Changes to a nanobody against a ribonuclease P protein

The starting design was a 121-residue nanobody (VHH) that sat with all three CDR loops against its target, the ribonuclease P protein component from Candidatus Absconditabacteria. Every structure and binding effect described here was computed rather than measured.

Target sequence: MLKKRYKLTGKDINFLFKKQNIVHGKYFSFFWFYQYPNRKYNQFAFQVPLKLSKKATTRNFIKRQLFEYIKKKQYEKKTFNGGYYKVFIVFNKKTIAFLKENVESEQKKLIKEQILDFFAFSFNNLNKFLGKR

Starting design: QVQLVESGGGLVQAGGSLRLSCAASGFTSSRFSMYWYRQAPGKEREWVAAINSDPSYPRYADSVKGRFTISRDNAKNTVYLQMNSLKPEDTAVYYCNVYILNRNFVLDDYWGQGTQVTVSA

Structure prediction before any mutation:
């Protein structure tokens, strides 16, 4: 599991909302801002919506898979064109519809595969954007 | 209810100018990044320009940099796209757009009906 220092706080998320720096991927969108100069790491947060699942266990499972993917790829330590960032990741409206069948049937293996595929695809947009800065 | 209404499109000769307007209602547009997209026949919708909310500053697709200017008038709840030095390849339907994170933390997208811009050779 990704360590707490690499996760955003509620204050960070509110700040990112106010800044409205957004990169839009196909399935996820990314609110972002520059990391503090004295921090040589990225920080992430995910919000899994109630509309996707009313079961906290399912939402926590999804969030855990996404954080484990970030840890596996070591994205908390990666520079993007020499810089580090704060990134809050949200679900696009249509992504809920694509995931709904597997989530409602509680097909955890299929949920994991689909979520990580969607995230990896959408993360390429963020990577390209931050790479051009 | 969130609504976006574009206007100002039309037929113009290459090298000419047009100013598009996007009148917003049902939300305070100054609190959000506002976007212009365009879609040419047979092509995917593509991003053109954005203006952030805090601080309010513009960004542009490479294909329109130096020719297009996005701006906002917060008192009128309206966003503009000034298009100069127009080229035939700028021919498209232009859409105004906003993304709003709802109370369930889903990012909803809202679009206007679009306004046609046609640039003749």
């Amino acid at each position: 599991m990704l360590k707490k220092r690499y996760k955003l706080t509620g204050k960070d998320i509110n700040f990112l909302f106010k800044k409205q720096n957004i990169v839009h991927g196909k399935y996820f969108s990314f609110f972002w801002f520059y990391q503090y100069p004295n921090r040589k790491y990225n920080q992430f947060a995910f919000q899994v919506p109630l509309k996707l699942s009313k079961k906290a266990t399912t939402r926590n499972f999804i969030k855990r898979q996404l954080f484990e993917y970030i840890k596996k790829k070591q994205y908390e330590k990666k520079t993007f064109n020499g810089g580090y960032y704060k990134v809050f990741i949200v679900f696009n409206k249509k992504t809920i519809a694509f995931l709904k069948e597997n989530v409602e049937s509680e097909q955890k293996k299929l949920i994991k595969e689909q979520i990580l595929d969607f995230f990896a695809f959408s993360f390429n947009n963020l990577n390209k954007f931050l790479g051009k800065r | 209810q969130v609504q976006l209404v574009e206007s100002g499109g039309g037929l113009v000769q290459a090298g000419g100018s047009l100013r598009l307007s996007c009148a917003a209602s049902g939300f305070t547009s100054s609190r959000f990044s506002m976007y212009w997209y365009r879609q040419a026949p047979g092509k995917e919708r593509e991003w053109v320009a954005a203006i952030n909310s805090d601080p309010s500053y513009p960004r542009y697709a490479d294909s329109v940099k130096g020719r297009f200017t996005i701006s906002r008038d917060n008192a009128k709840n309206t966003v503009y796209l000034q298009m100069n030095s127009l080229k035939p390849e700028d021919t498209a339907v232009y859409y105004c757009n906003v993304y709003i994170l709802n109370r369930n933390f889903v990012l909803d997208d809202y679009w206007g009906q679009g306004t046609q811009v046609t640039v003749s050779a």

Numbering runs sequentially along each chain and follows no antibody scheme. In CDR1 and CDR2, binder S33, Y35 and N52 hydrogen-bonded to target Q20, H24 and N21, respectively, and binder S53 rested against Q20. In CDR3, Y99 lay against target H24, L101 against target F17 and V90, F105 against target Q47, and V106 against target P49, K93 and I96. Binder L107 covered target F31 and V90 while its backbone paired with that of target F91 and K93. This design served as the first lead.

Round 1 made the change S33->L in CDR1, where the serine hydrogen-bonded with target Q20. Predicted affinity decreased relative to the starting design, and the variant could not be placed reliably on the target. Leucine lacks a hydroxyl and is bulkier, so it probably fitted this polar contact poorly.

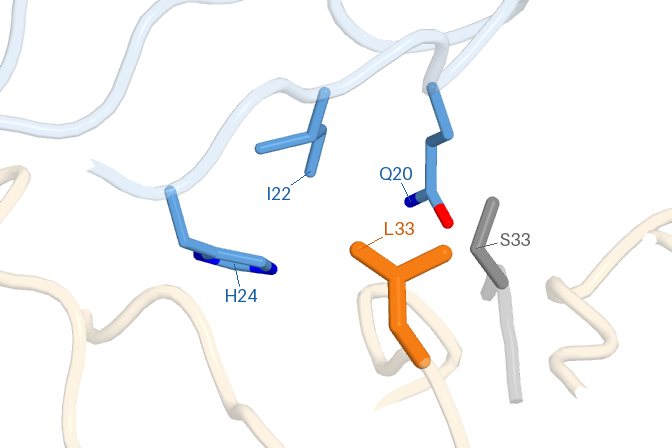
S33->L beside target Q20, I22 and H24, with the old side chain in gray, the new one in orange and target residues in blue. Throughout, dashed lines are the polar contacts of just the one model drawn; the text goes by what most predictions agree on, which may be fewer bonds.

Round 2 combined S53->L in CDR2 with D108->F in CDR3. The serine had rested on target Q20, and the aspartate had grazed target K93. The model suggested that the pair left affinity far lower than before, with no dependable binding pose. Both changes put hydrophobic groups beside polar target residues, a plausible cost that could not be divided between them.

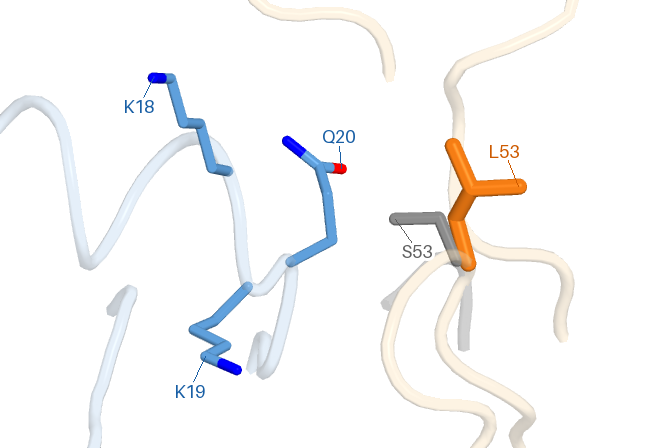
S53->L with target K18, K19 and Q20.

Round 3 tested D108->W alone, again replacing the aspartate at the edge of target K93. As a result, computed affinity fell sharply, and the binder's placement became uncertain. An acidic group near the lysine may have mattered more than its light contact implied, or the large indole may not have fitted.

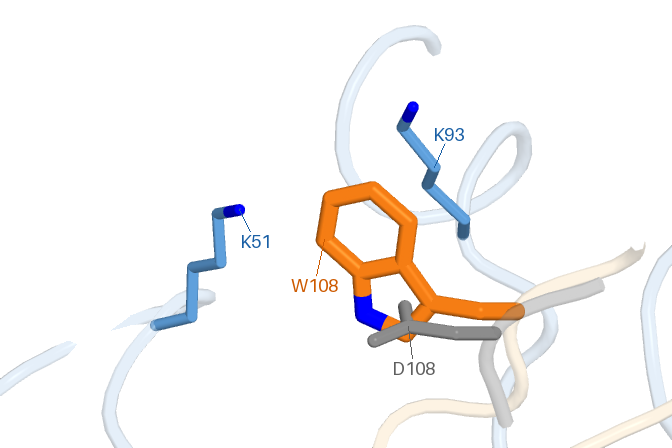
D108->W with target K51 and K93.

Round 4 paired L101->R with F105->L in CDR3, where the old residues had contacted target F17 and V90, and target Q47, respectively. Against the current lead, still the starting design, predicted affinity dropped steeply. No reliable pose emerged. Forcing a charged arginine onto a hydrophobic patch was a likely cause, although neither change was tested alone.

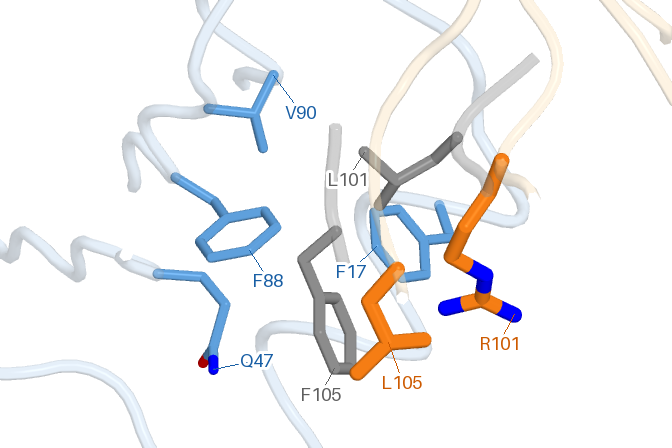
L101->R and F105->L, laid onto the earlier design's pose, with target F17, Q47, F88 and V90.

Round 5 introduced N104->D in CDR3, where the asparagine had only brushed target P49 and L50. The model put affinity far higher than before, and the variant became the current lead. The aspartate settled against both residues and hydrogen-bonded to the backbone of target L50 and K51, while binder L107 lost its packing with target V90. Target L50 and K51 begin a helical segment, where exposed backbone NH groups tend to welcome a negative charge. This probably explained the advantage of a carboxylate over an amide of similar size.

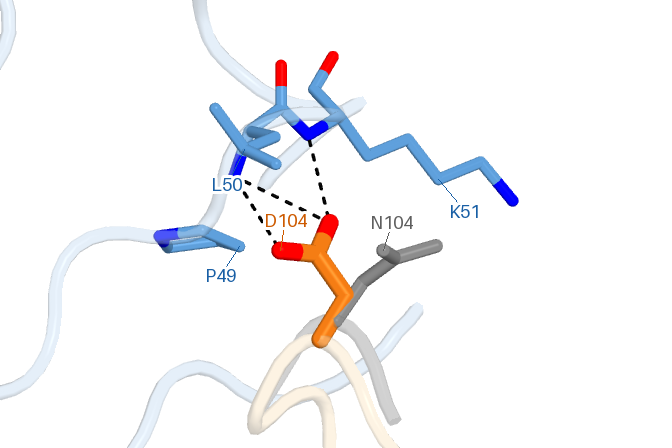
N104->D with target P49, L50 and K51.

Round 6 applied S53->D to a serine that now lay loosely beside target K18, K19 and Q20. With this change, expected affinity decreased greatly. The aspartate only grazed Q20 and formed no salt bridge with either lysine. Binder S33 lost its hydrogen bond to the Q20 backbone, although binder D108 gained a salt bridge with target K93. An unpaired charge may have disturbed the fit around Q20.

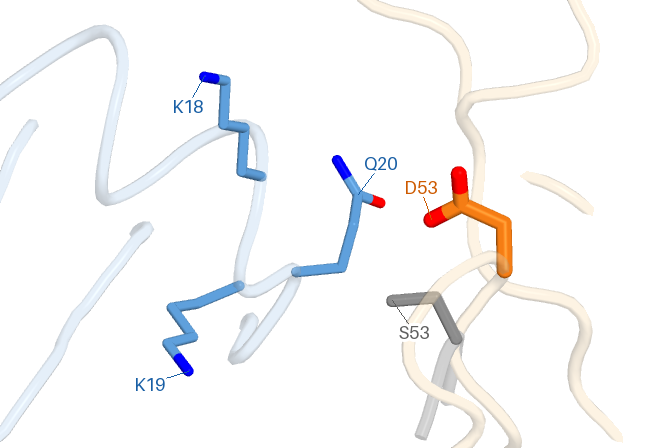
S53->D with target K18, K19 and Q20.

Round 7 made D104->L, removing the aspartate that lay against target P49 and L50 and bonded to the backbone of target L50 and K51. Predicted affinity fell far below that of the current lead. Leucine barely reached P49 and L50, and packing gained elsewhere, including binder Y57 and R59 against target R133, did not compensate. The result supported the view that this site favored a hydrogen-bond acceptor over a hydrophobic group.

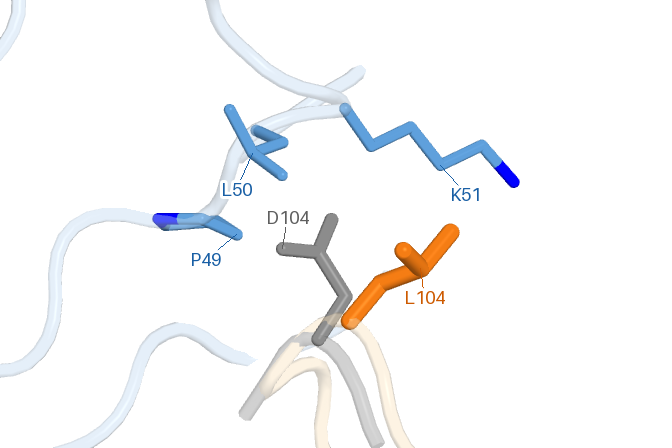
D104->L with target P49, L50 and K51.

Round 8 tested Y35->G in CDR1, where the tyrosine both pressed against target H24 and hydrogen-bonded to it. The model indicated much weaker binding. Glycine made no lasting contact, binder S33 lost its bond to the target Q20 backbone, and binder L107 came away from target F31. New contacts from binder N52 and D108 did not offset this. The tyrosine probably steadied neighboring parts of the interface as well as holding H24.

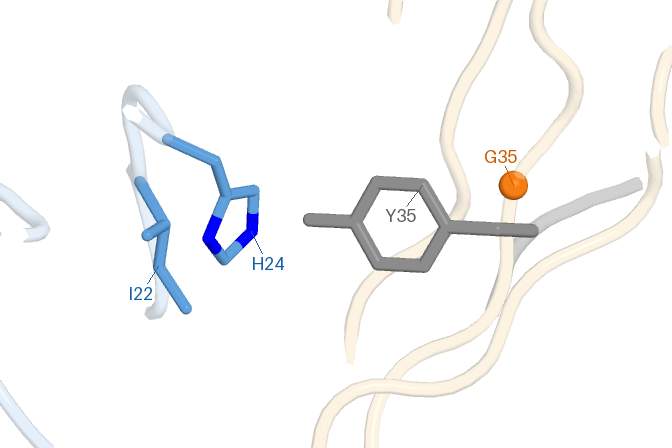
Y35->G with target I22 and H24.

Round 9 combined S53->P with F105->G. The serine had lightly touched target K18, K19 and Q20, and the phenylalanine had lain against target Q47 and F88. As a result of the pair, predicted affinity increased, and both changes joined D104 in the current lead. Proline packed against Q20, whereas glycine only skimmed target Q47, P49 and F91. Binder L101 now reached F88, and binder D104 shifted to pack against target K51 and pair its backbone with that of target L50. Proline may have stiffened CDR2, and glycine may have let CDR3 resettle, but neither could be credited alone.

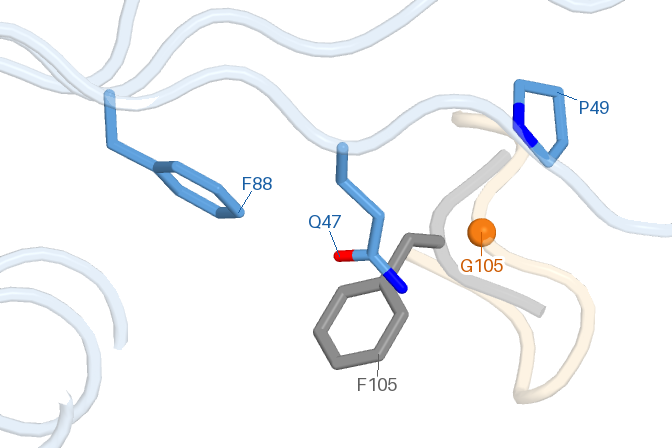
F105->G with target Q47, P49 and F88.

Round 10 paired Y99->N with D104->S. The tyrosine had rested on target H24, and the aspartate had engaged target L50 and K51. Relative to the current lead, computed affinity decreased markedly. Asparagine still contacted H24, but serine made only glancing contacts, and binder L107 lost its backbone bond to target K93. Loss of the aspartate was a plausible cause, consistent with rounds 5 and 7, though the smaller residue at 99 may have contributed.

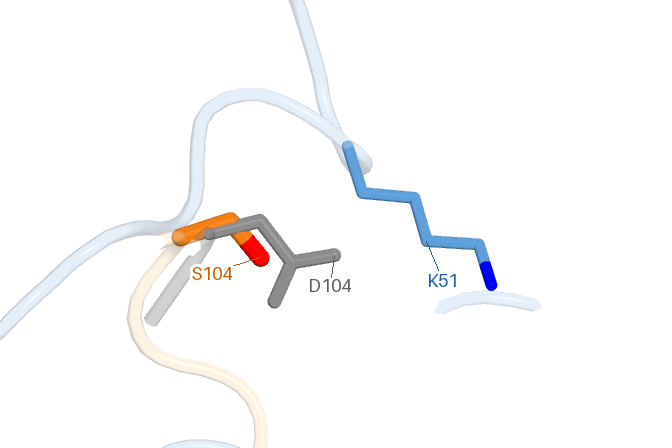
D104->S with target K51.

Round 11 made S33->T at the serine hydrogen-bonded to target Q20. The model suggested that affinity stayed about where it was, and the current lead was retained. Threonine kept the same bonds, probably because it preserved the hydroxyl that leucine had lacked.

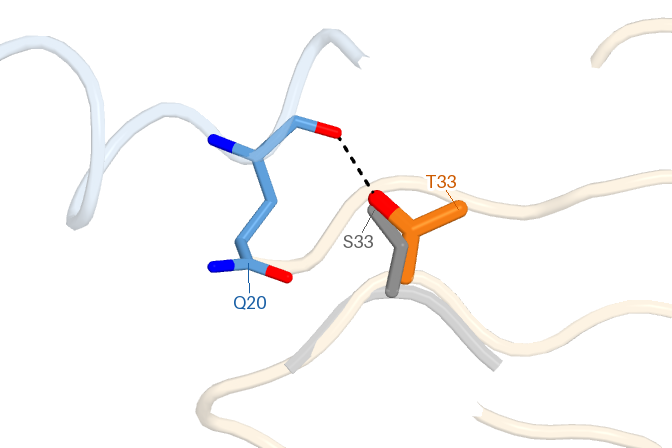
S33->T with target Q20.

Round 12 combined Y99->T with L107->Q. The tyrosine had contacted target H24, while the leucine had covered target F31 and V90 and made backbone bonds to target F91 and K93. Together the changes caused a large fall in predicted affinity and left no trustworthy pose. A polar amide was probably ill suited to that hydrophobic surface, but the loss of the ring at 99 could also have mattered.

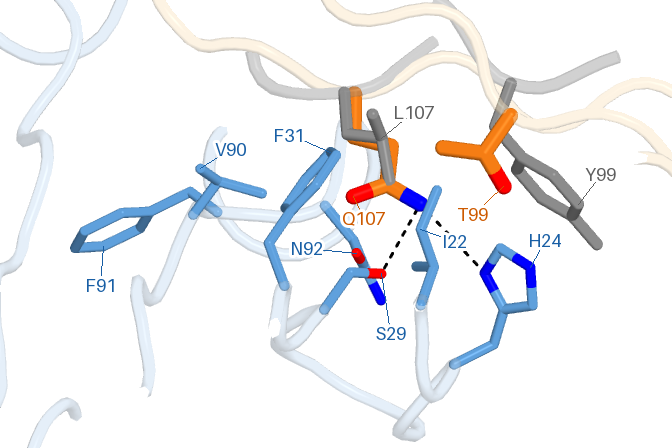
L107->Q and Y99->T with target I22, H24, S29, F31, V90, F91 and N92.

Round 13 paired Y99->F with D108->G, altering the tyrosine against target H24 and the aspartate just within reach of target K93. Modelled affinity was far lower than that of the current lead, and the binder had no well-defined position. There were thus no contacts to explain the loss, which could have reflected the missing hydroxyl, the missing charge or a looser loop.

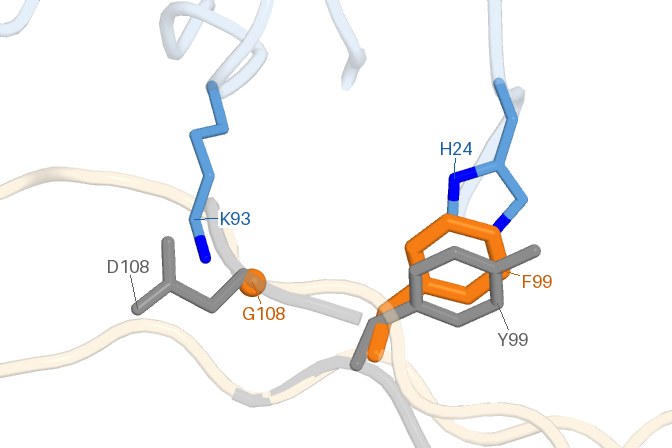
Y99->F and D108->G with target H24 and K93.

Round 14 introduced L107->M at the leucine lying over target F31 and V90. The model placed affinity higher than before, and the change was carried into the current lead. Methionine kept those contacts and the backbone bonds to target F91 and K93, and also reached target I22 and S29. Binder L101 exchanged target F88 for F31, and binder D104 traded its backbone bond with target L50 for a salt bridge with target K51. The longer, flexible side chain probably filled this largely hydrophobic strand surface more completely.

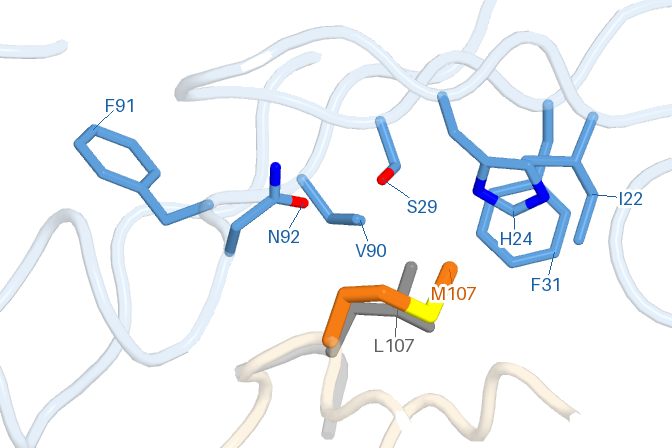
L107->M with target I22, H24, S29, F31, V90, F91 and N92.

Round 15 combined Y57->W in CDR2 with Y99->E. The first tyrosine had hydrogen-bonded to target N21, and the second had rested on target H24. As a result, expected affinity decreased sharply. Tryptophan gave up the N21 bond and lay against target W32, while binder N52 lost its bond to the target Q20 backbone. Glutamate kept contact with H24 and added a hydrogen bond. Disruption of the polar CDR2 contacts may have been responsible, although a cost from the new charge could not be excluded.

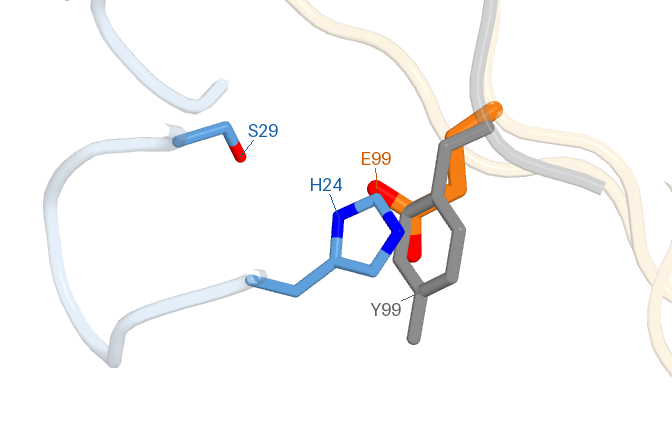
Y99->E with target H24 and S29.

Round 16 paired R103->S with D108->E in CDR3. The arginine had made no persistent target contact, and the aspartate by now formed a salt bridge with target K93. Predicted affinity was roughly maintained, and neither change was adopted. Serine likewise stayed free of the target, and glutamate preserved the salt bridge, suggesting that charge mattered more than exact length at 108.

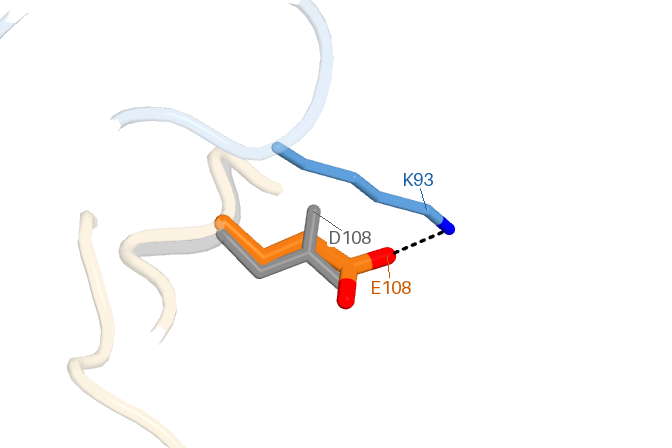
D108->E with target K93.

Round 17 made R31->I and F32->Y in CDR1, where both residues had only brushed target Q20. The model left affinity essentially where it was, and the current lead stood. The new side chains were just as peripheral, which probably explained the tolerance.

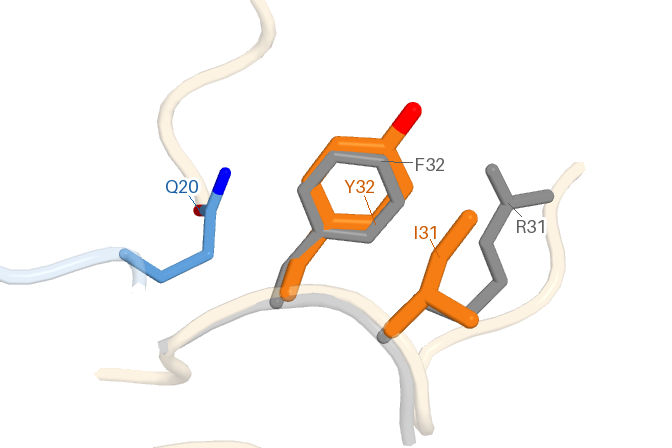
R31->I and F32->Y with target Q20.

Round 18 repeated S33->T, now in the lead carrying M107, where the serine bonded to the backbone of target Q20. Computed affinity held, and the serine was kept. Threonine made the same bond, again suggesting that either small hydroxyl residue could serve.

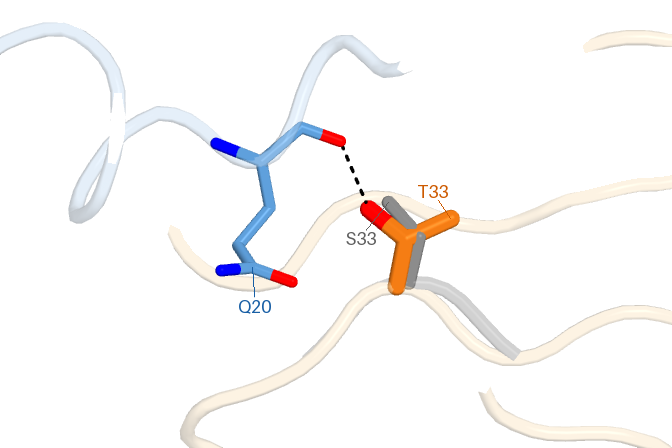
S33->T with target Q20.

The best design overall was the lead from round 14, carrying S53->P, N104->D, F105->G and L107->M. Its predicted affinity was far higher than that of the starting design, and its interface was modelled with confidence.

Final design: QVQLVESGGGLVQAGGSLRLSCAASGFTSSRFSMYWYRQAPGKEREWVAAINPDPSYPRYADSVKGRFTISRDNAKNTVYLQMNSLKPEDTAVYYCNVYILNRDGVMDDYWGQGTQVTVSA

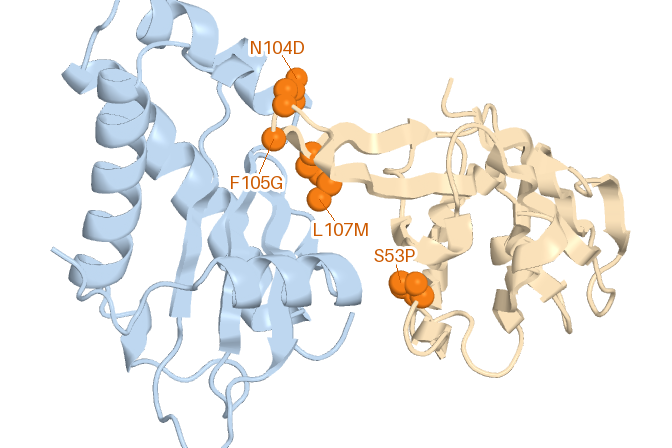
The whole final complex, with the target in pale blue, the binder in pale orange and side chains that differ from the start as orange spheres.

Taken together, the predictions favored a CDR3 with a hydrophobic center and acidic residues alongside it. Binder L101 and M107 covered the target surface formed by F17, I22, F31 and V90, with methionine preferred to leucine at 107 and its backbone paired with target F91 and K93. Binder V106, which was never varied, packed next to them. Aspartate at binder 104, facing target L50 and K51, gave the largest predicted gain, and either aspartate or glutamate suited 108, facing target K93. Proline at binder 53 and glycine at 105 were favored as a pair.

Along target Q20, N21 and H24, the predictions favored a small hydroxyl residue at binder 33, tyrosine at 35 and, less certainly, intact hydrogen bonds from binder N52 and Y57. Tyrosine was the safest choice at binder 99, although it was only ever replaced alongside another change. The single changes to avoid in the binder were leucine at 33 or 104, glycine at 35, aspartate at 53 and tryptophan at 108. Paired changes also argued, more tentatively, against charged or polar side chains at 101 and 107.